# Mutating a minibinder against ribonuclease VapC

The target is ribonuclease VapC from Nitratireductor sp.

Target sequence: MTAKYMLDTNVVSAIVSRRSEKLLEKVTATPPGQFCVSAITAGEIEFGLALRPEATRLRHAVSLFMAEVNILPWNGEVALSYGRLRARLVKAGLGLGSIDMLIAAHSLHEGRILVTNDKAFFAIPGFAVEDWNA

Starting binder: SPAARRLRFLIVLYTILVLQPQAVLAGSAEFVGFPGGDSEEDQRPMTEDEFRRNKAYLERQIAEGERELAAELAQ

Predicted starting complex, target first:
Amino acid sequence: MTAKYMLDTNVVSAIVSRRSEKLLEKVTATPPGQFCVSAITAGEIEFGLALRPEATRLRHAVSLFMAEVNILPWNGEVALSYGRLRARLVKAGLGLGSIDMLIAAHSLHEGRILVTNDKAFFAIPGFAVEDWNA
Amino acid sequence: SPAARRLRFLIVLYTILVLQPQAVLAGSAEFVGFPGGDSEEDQRPMTEDEFRRNKAYLERQIAEGERELAAELAQ
Repeated sequence: MTAKYMLDTNVVSAIVSRRSEKLLEKVTATPPGQFCVSAITAGEIEFGLALRPEATRLRHAVSLFMAEVNILPWNGEVALSYGRLRARLVKAGLGLGSIDMLIAAHSLHEGRILVTNDKAFFAIPGFAVEDWNA
Repeated sequence: SPAARRLRFLIVLYTILVLQPQAVLAGSAEFVGFPGGDSEEDQRPMTEDEFRRNKAYLERQIAEGERELAAELAQ
């Protein structure tokens, strides 16, 4: 069985900060082998930690959680899916931020459900996406 | 085993929660979120009430996971 859910950067941040009871309940109800993240998300997380080097407790909490998820590589095959998705969105008059487009393409390529609370992803036709804070 | 893996994951979530309670409860800058966050409201550290409820919830989940593991091992 493959991991069903890809988590975006904001969801990982919310899980680590423990702010949402609804998110916590969904995460605990889901078997731990069901989570993955894009390497793009792992990079964004490291960027956020690098901006705050004094936040050693935050880094430790992130490390504990990230050890429980599968980090999927963003490779040449994903890049082809990205190009196709980007062209499709341009033709449809839809837009995503640059990082969001990389993550959306990764989730689509790997056949995962993207877990996010960013409404822009929900505008993509046929895209598998869920909001676990709703 | 599935029960053992679930229990370990719950303990990781609990450890994350309890090892940083004062920084989180005091609204520490350590938890203001990563770049690309949706809103400041969504990235706020949790309140004392949220901490207590989440802690109690995880403790119940861990107790259930311990019972599930014990049942699995009794087979």

All structures and binding effects here are computed predictions, not experimental measurements.

## Candidate 1: M46I

M46I is predicted to leave binding about the same. In the binder's loop, M46 lies against target R18 and R19, whereas the shorter, branched isoleucine finds no stable partner. That contact seems dispensable, and the starting design remains the current lead.

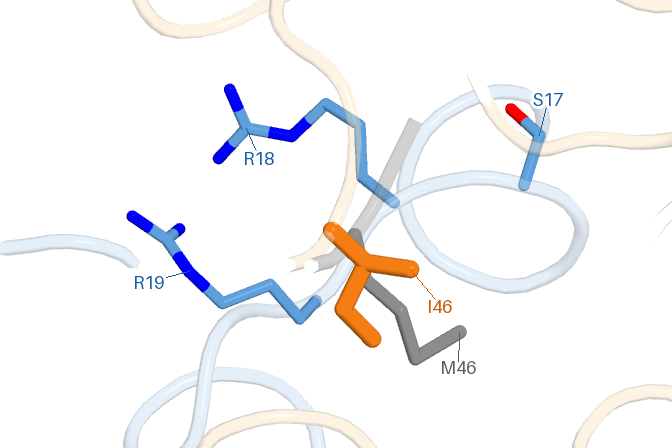
M46I near target S17, R18 and R19, with the old side chain gray, the new one orange and target residues blue. These views use one predicted model apiece and draw its polar contacts as dashes; the description keeps to bonds found in a majority of the models.

## Candidate 2: F31L+M46L

By the model, F31L+M46L is about as likely to bind as the current lead, which stays. Loop residue F31 rests on target S17, which leucine only grazes, while L46 keeps target R18 but loses R19. These modest hydrophobic swaps appear tolerated.

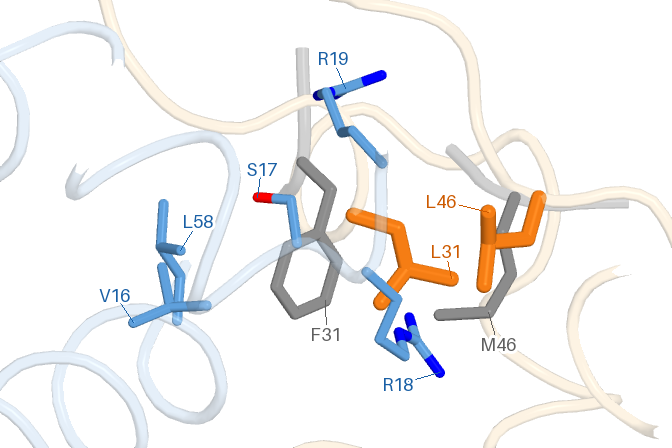
F31L+M46L beside target S17, R18 and R19.

## Candidate 3: R44K+N54Q

R44K+N54Q is predicted to improve binding and becomes the current lead. The loop lysine gives up arginine's packing and backbone hydrogen bond with target R19. In helix 2, the longer glutamine loses a hydrogen bond to the backbone of target R18, but keeps L24 and reaches E21. With hydrogen bonds lost, the contacts do not readily explain the gain.

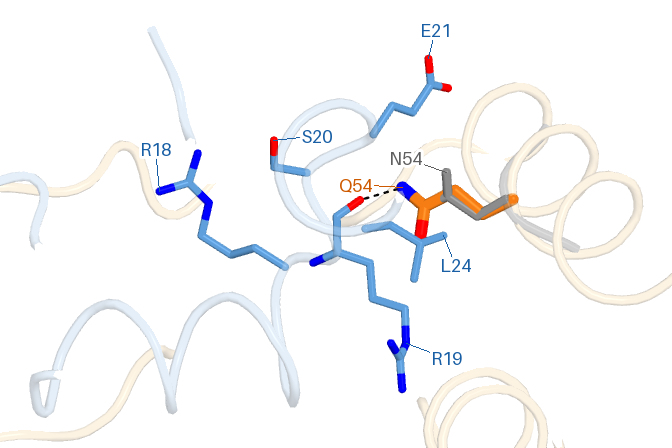
N54Q among target R18, R19, E21 and L24.

## Candidate 4: I16T+L58V

I16T+L58V is less likely to bind, by the model, and is dropped. On helix 1, I16 nestles among target V16, A61, L64 and F65; the smaller, more polar threonine retains only A61. On helix 2, V58 still meets target L24 as leucine does. Underfilling the hydrophobic patch is a plausible cause, though neither mutation is tested alone.

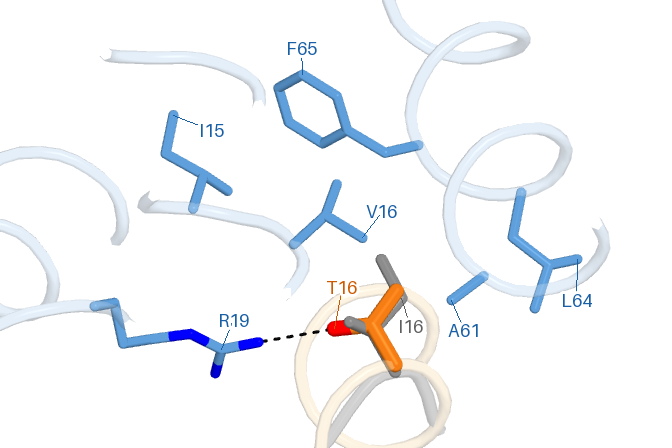
I16T with target V16, A61, L64 and F65.

## Candidate 5: A29K+Y57F

Predicted binding hardly changes with A29K+Y57F, so the current lead stands. Loop position 29 goes from no lasting contact to brushing target R52. On helix 2, phenylalanine loses tyrosine's hydrogen bond to target T28 but still covers L24, E25 and T28, suggesting that the ring matters more than its hydroxyl.

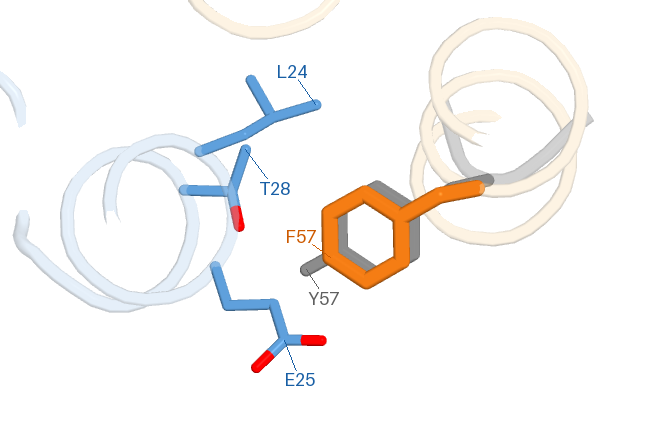
Y57F against target L24, E25 and T28.

## Candidate 6: R5K+L10S

R5K+L10S is predicted to impair binding and is set aside. Both mutations shorten side chains on helix 1. Lysine nearly loses arginine's contact with target P32, and serine no longer reaches target T28 as leucine does. Thinner packing at this end of the helix may account for the decline.

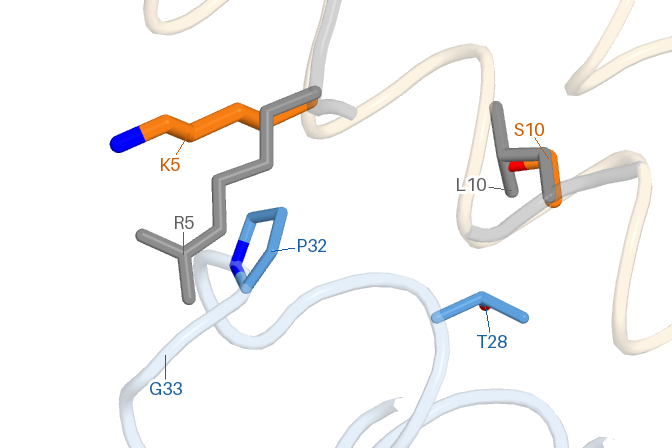
R5K+L10S near target T28 and P32.

## Candidate 7: L17Y+F34R

The model finds L17Y+F34R less likely to bind, and the current lead is kept. Loop residue F34 sits against target S13, I45, L58 and V62. Arginine instead forms salt bridges with target D100 and D118, and the binder's pose shifts. On helix 1, tyrosine meets target L24 and hydrogen-bonds to the backbone of I15, where leucine has no steady partner. These additions apparently cannot make up for the vacated, largely nonpolar site.

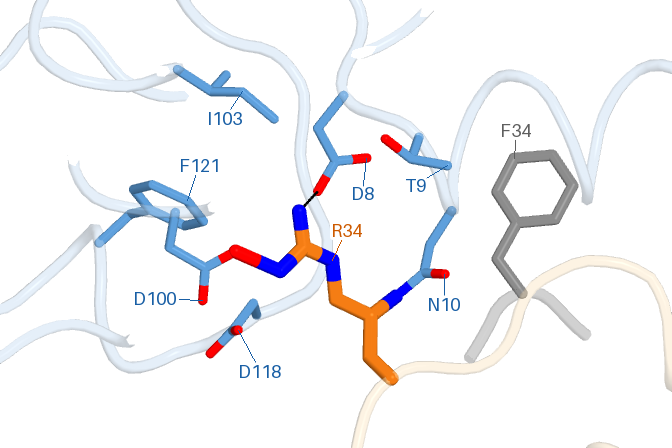
F34R near target D100 and D118, with the old binder laid onto the new pose.

## Candidate 8: I16E+V32A

I16E+V32A is predicted to impair binding and is not kept. Glutamate still touches target V16 and A61 and hydrogen-bonds to the backbone of F65, but loses isoleucine's packing against L64 and F65. In the loop, A32 gains a backbone hydrogen bond to target R52, which valine only skims. As with threonine, a polar group at position 16 probably suits its hydrophobic surroundings poorly.

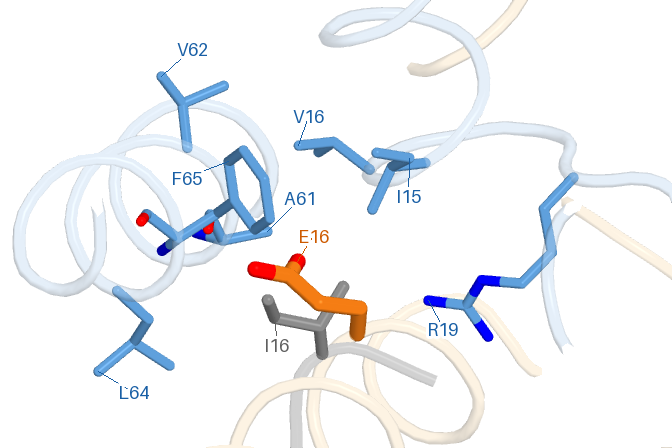
I16E among target V16, A61, L64 and F65.

## Candidate 9: P21Y

P21Y is far more likely to bind, by the model, and becomes the current lead. Proline only brushes target R57, and tyrosine has no steady contact, so direct packing does not explain the gain. Elsewhere, binder Q20 now meets target S17 and R18, and binder E30 hydrogen-bonds to the backbone of target T56. Proline lacks the amide hydrogen that helices rely on, so replacing it may let helix 1 and the following loop settle differently.

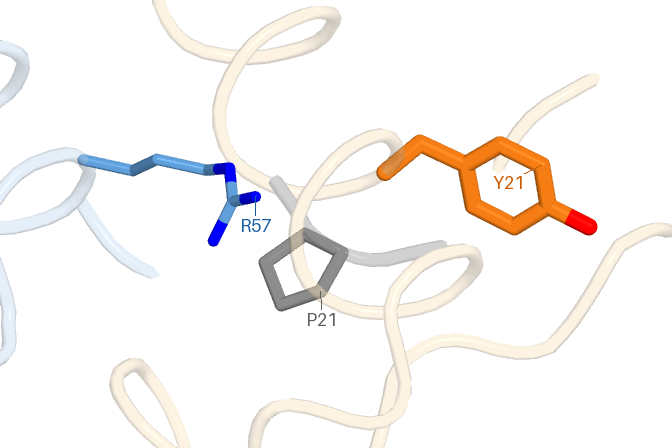
P21Y near target R57.

## Candidate 10: A23Q+F34T

A23Q+F34T is predicted to impair binding severely and is discarded. On helix 1, glutamine reaches target R57 more fully than alanine. But F34 now fills a pocket lined by target S13, I45, G48, L49, R52, L58 and V62, while threonine only skims S13, S17 and R52. Together with the arginine variant, this suggests the pocket needs hydrophobic bulk.

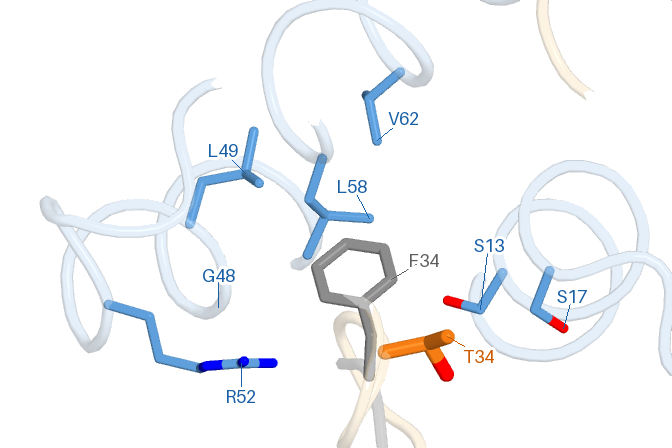
F34T with target S13, G48, L49, R52, L58 and V62.

## Candidate 11: V32A

V32A alone makes little predicted difference, leaving the current lead in place. Both residues hydrogen-bond to target R52 through their own backbone, which needs no particular side chain. This points to I16E as the culprit in candidate 8, although the lead has since changed.

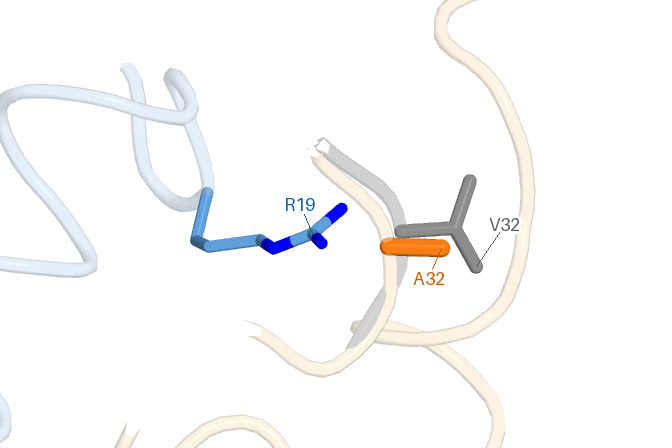
V32A, shown with target R19.

## Candidate 12: R6K+Q54R

R6K+Q54R is about as likely to bind, by the model, and is not adopted. On helix 1, position 6 trades a hydrogen bond to the backbone of target T28 for contact with P32. R54 keeps target L24 but loses glutamine's contacts with R18 and E21, including the hydrogen bonds it makes to R18 in the current lead. Those bonds seem nonessential.

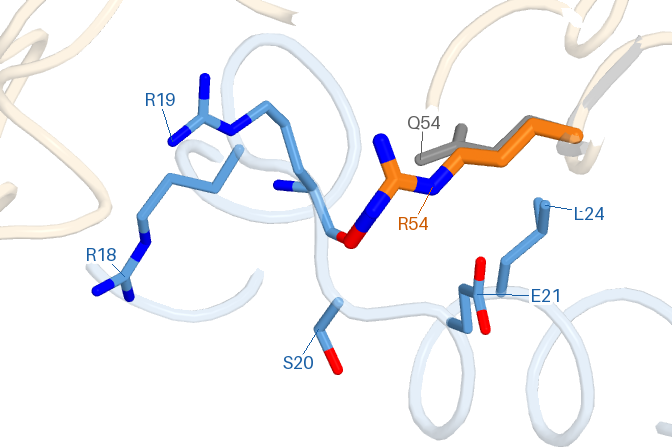
Q54R near target R18, E21 and L24.

## Candidate 13: Q20E+P35L

Predicted binding improves with Q20E+P35L, making it the current lead. On helix 1, glutamate keeps glutamine's packing against target S17, hydrogen-bonds to the backbone of R18 rather than S17, and adds a salt bridge with R19. In the loop, leucine exchanges proline's contact with target S13 for I45 and G48. Both charge pairing and nonpolar packing could help; their shares cannot be separated.

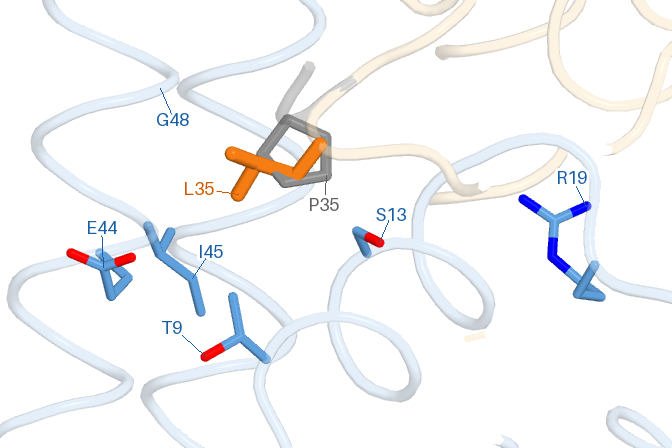
P35L beside target S13, I45 and G48.

## Candidate 14: F31R+V32E

F31R+V32E is far less likely to bind, by the model, and is abandoned. In the current lead, F31 lies against target S17, R57, L58 and A61, whereas arginine only grazes R52. E32 preserves the backbone hydrogen bond to target R52, but the salt bridges from binder E20 to target R19 and binder E30 to target R57 disappear. Since leucine was tolerated at position 31 earlier, losing hydrophobic character there is a likely cause, though V32E may contribute.

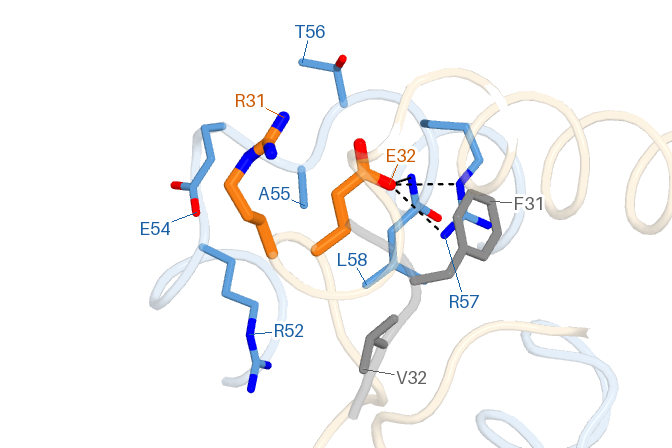
F31R+V32E near target R52, R57 and L58, with the old binder laid onto the new pose.

## Candidate 15: E41D

E41D has no appreciable predicted effect on binding, and the current lead holds. Shortening this loop residue preserves both its charge and its backbone hydrogen bond to target R18.

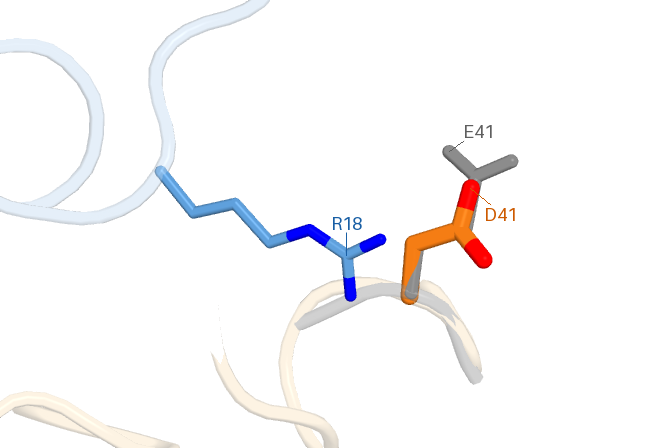
E41D beside target R18.

## Candidate 16: K44R

Restoring arginine with K44R leaves predicted binding essentially unchanged, so lysine stays. Arginine replaces a backbone hydrogen bond to target R18 with packing that brings like charges close. This hints that N54Q mattered more in candidate 3, though the background now differs.

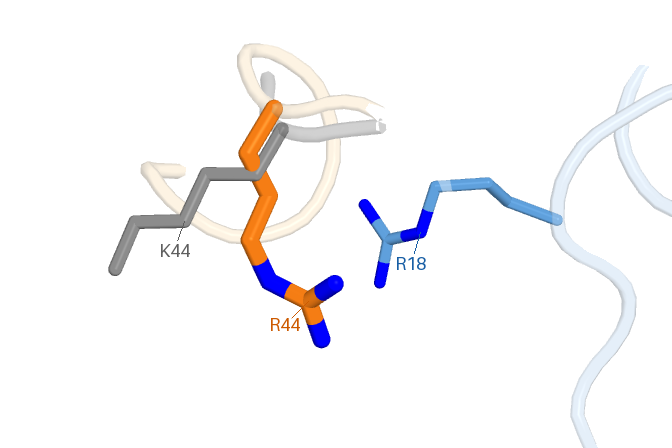
K44R next to target R18.

## Candidate 17: L19I+R53K

The model rates L19I+R53K about as likely to bind as the current lead, which is retained. On helix 1, isoleucine keeps leucine's contact with target H60 and swaps A61 for R57. On helix 2, lysine loses arginine's salt bridge with target E21, which therefore looks dispensable.

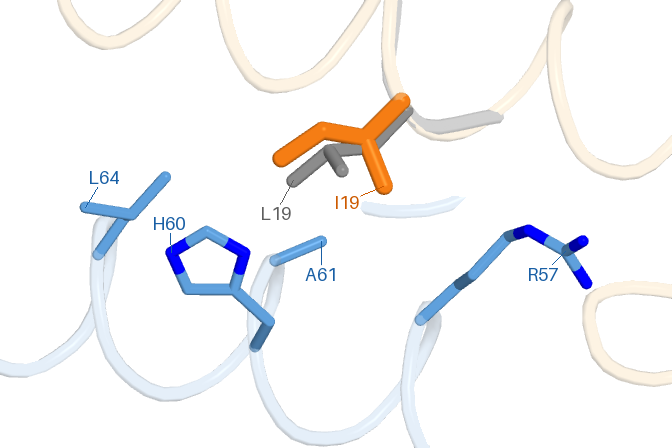
L19I among target R57, H60 and A61.

## Candidate 18: T15R

T15R is predicted neither to improve nor to impair binding noticeably, and is not carried forward. Both side chains rest on target L64 from helix 1, and the added charge finds no partner.

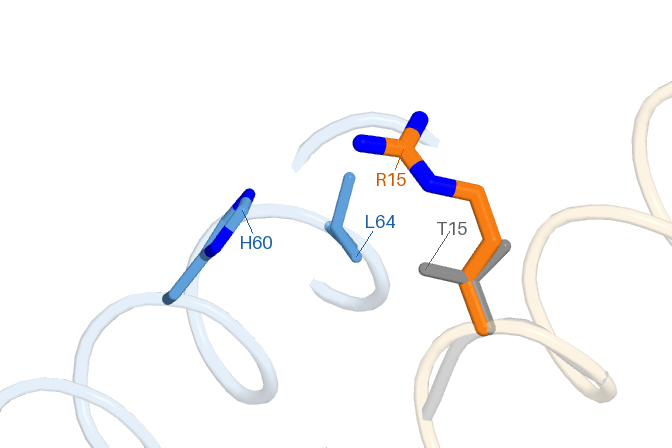
T15R near target H60 and L64.

## What the predictions favor

The best design is candidate 13, carrying Q20E+P21Y+P35L+R44K+N54Q. By the model, it is far more likely to bind than the starting design, and its interface is confidently predicted.

Final binder: SPAARRLRFLIVLYTILVLEYQAVLAGSAEFVGFLGGDSEEDQKPMTEDEFRRQKAYLERQIAEGERELAAELAQ

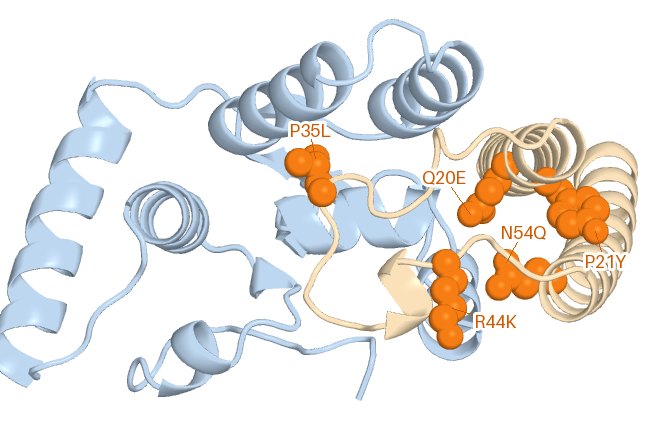
The final complex, with the target pale blue, the binder pale orange and side chains that differ from the start as orange spheres.

The predictions favor hydrophobic anchors at binder I16, against target V16, A61, L64 and F65; at F31, against target L58 and A61; and at F34, in the pocket around target L49, L58 and V62. Binder F9, never mutated, covers target V27, F35 and F65, while an aromatic ring at binder position 57 spans target L24 to T28.

Around these anchors, the favored design pairs binder E20, E30 and E50 with target R19, R57 and R18, respectively, and places binder L35 against target I45. It also has glutamine at position 54 and tyrosine instead of proline at 21, the latter apparently acting through the binder's shape. Binder positions 15, 32, 41, 44, 46 and 53 accept at least some substitutions.

Avoid polar or charged replacements at binder positions 16, 31 and 34, and be wary of trimming positions 5 and 10 together. On this target, new polar contacts do not appear to repay lost hydrophobic packing.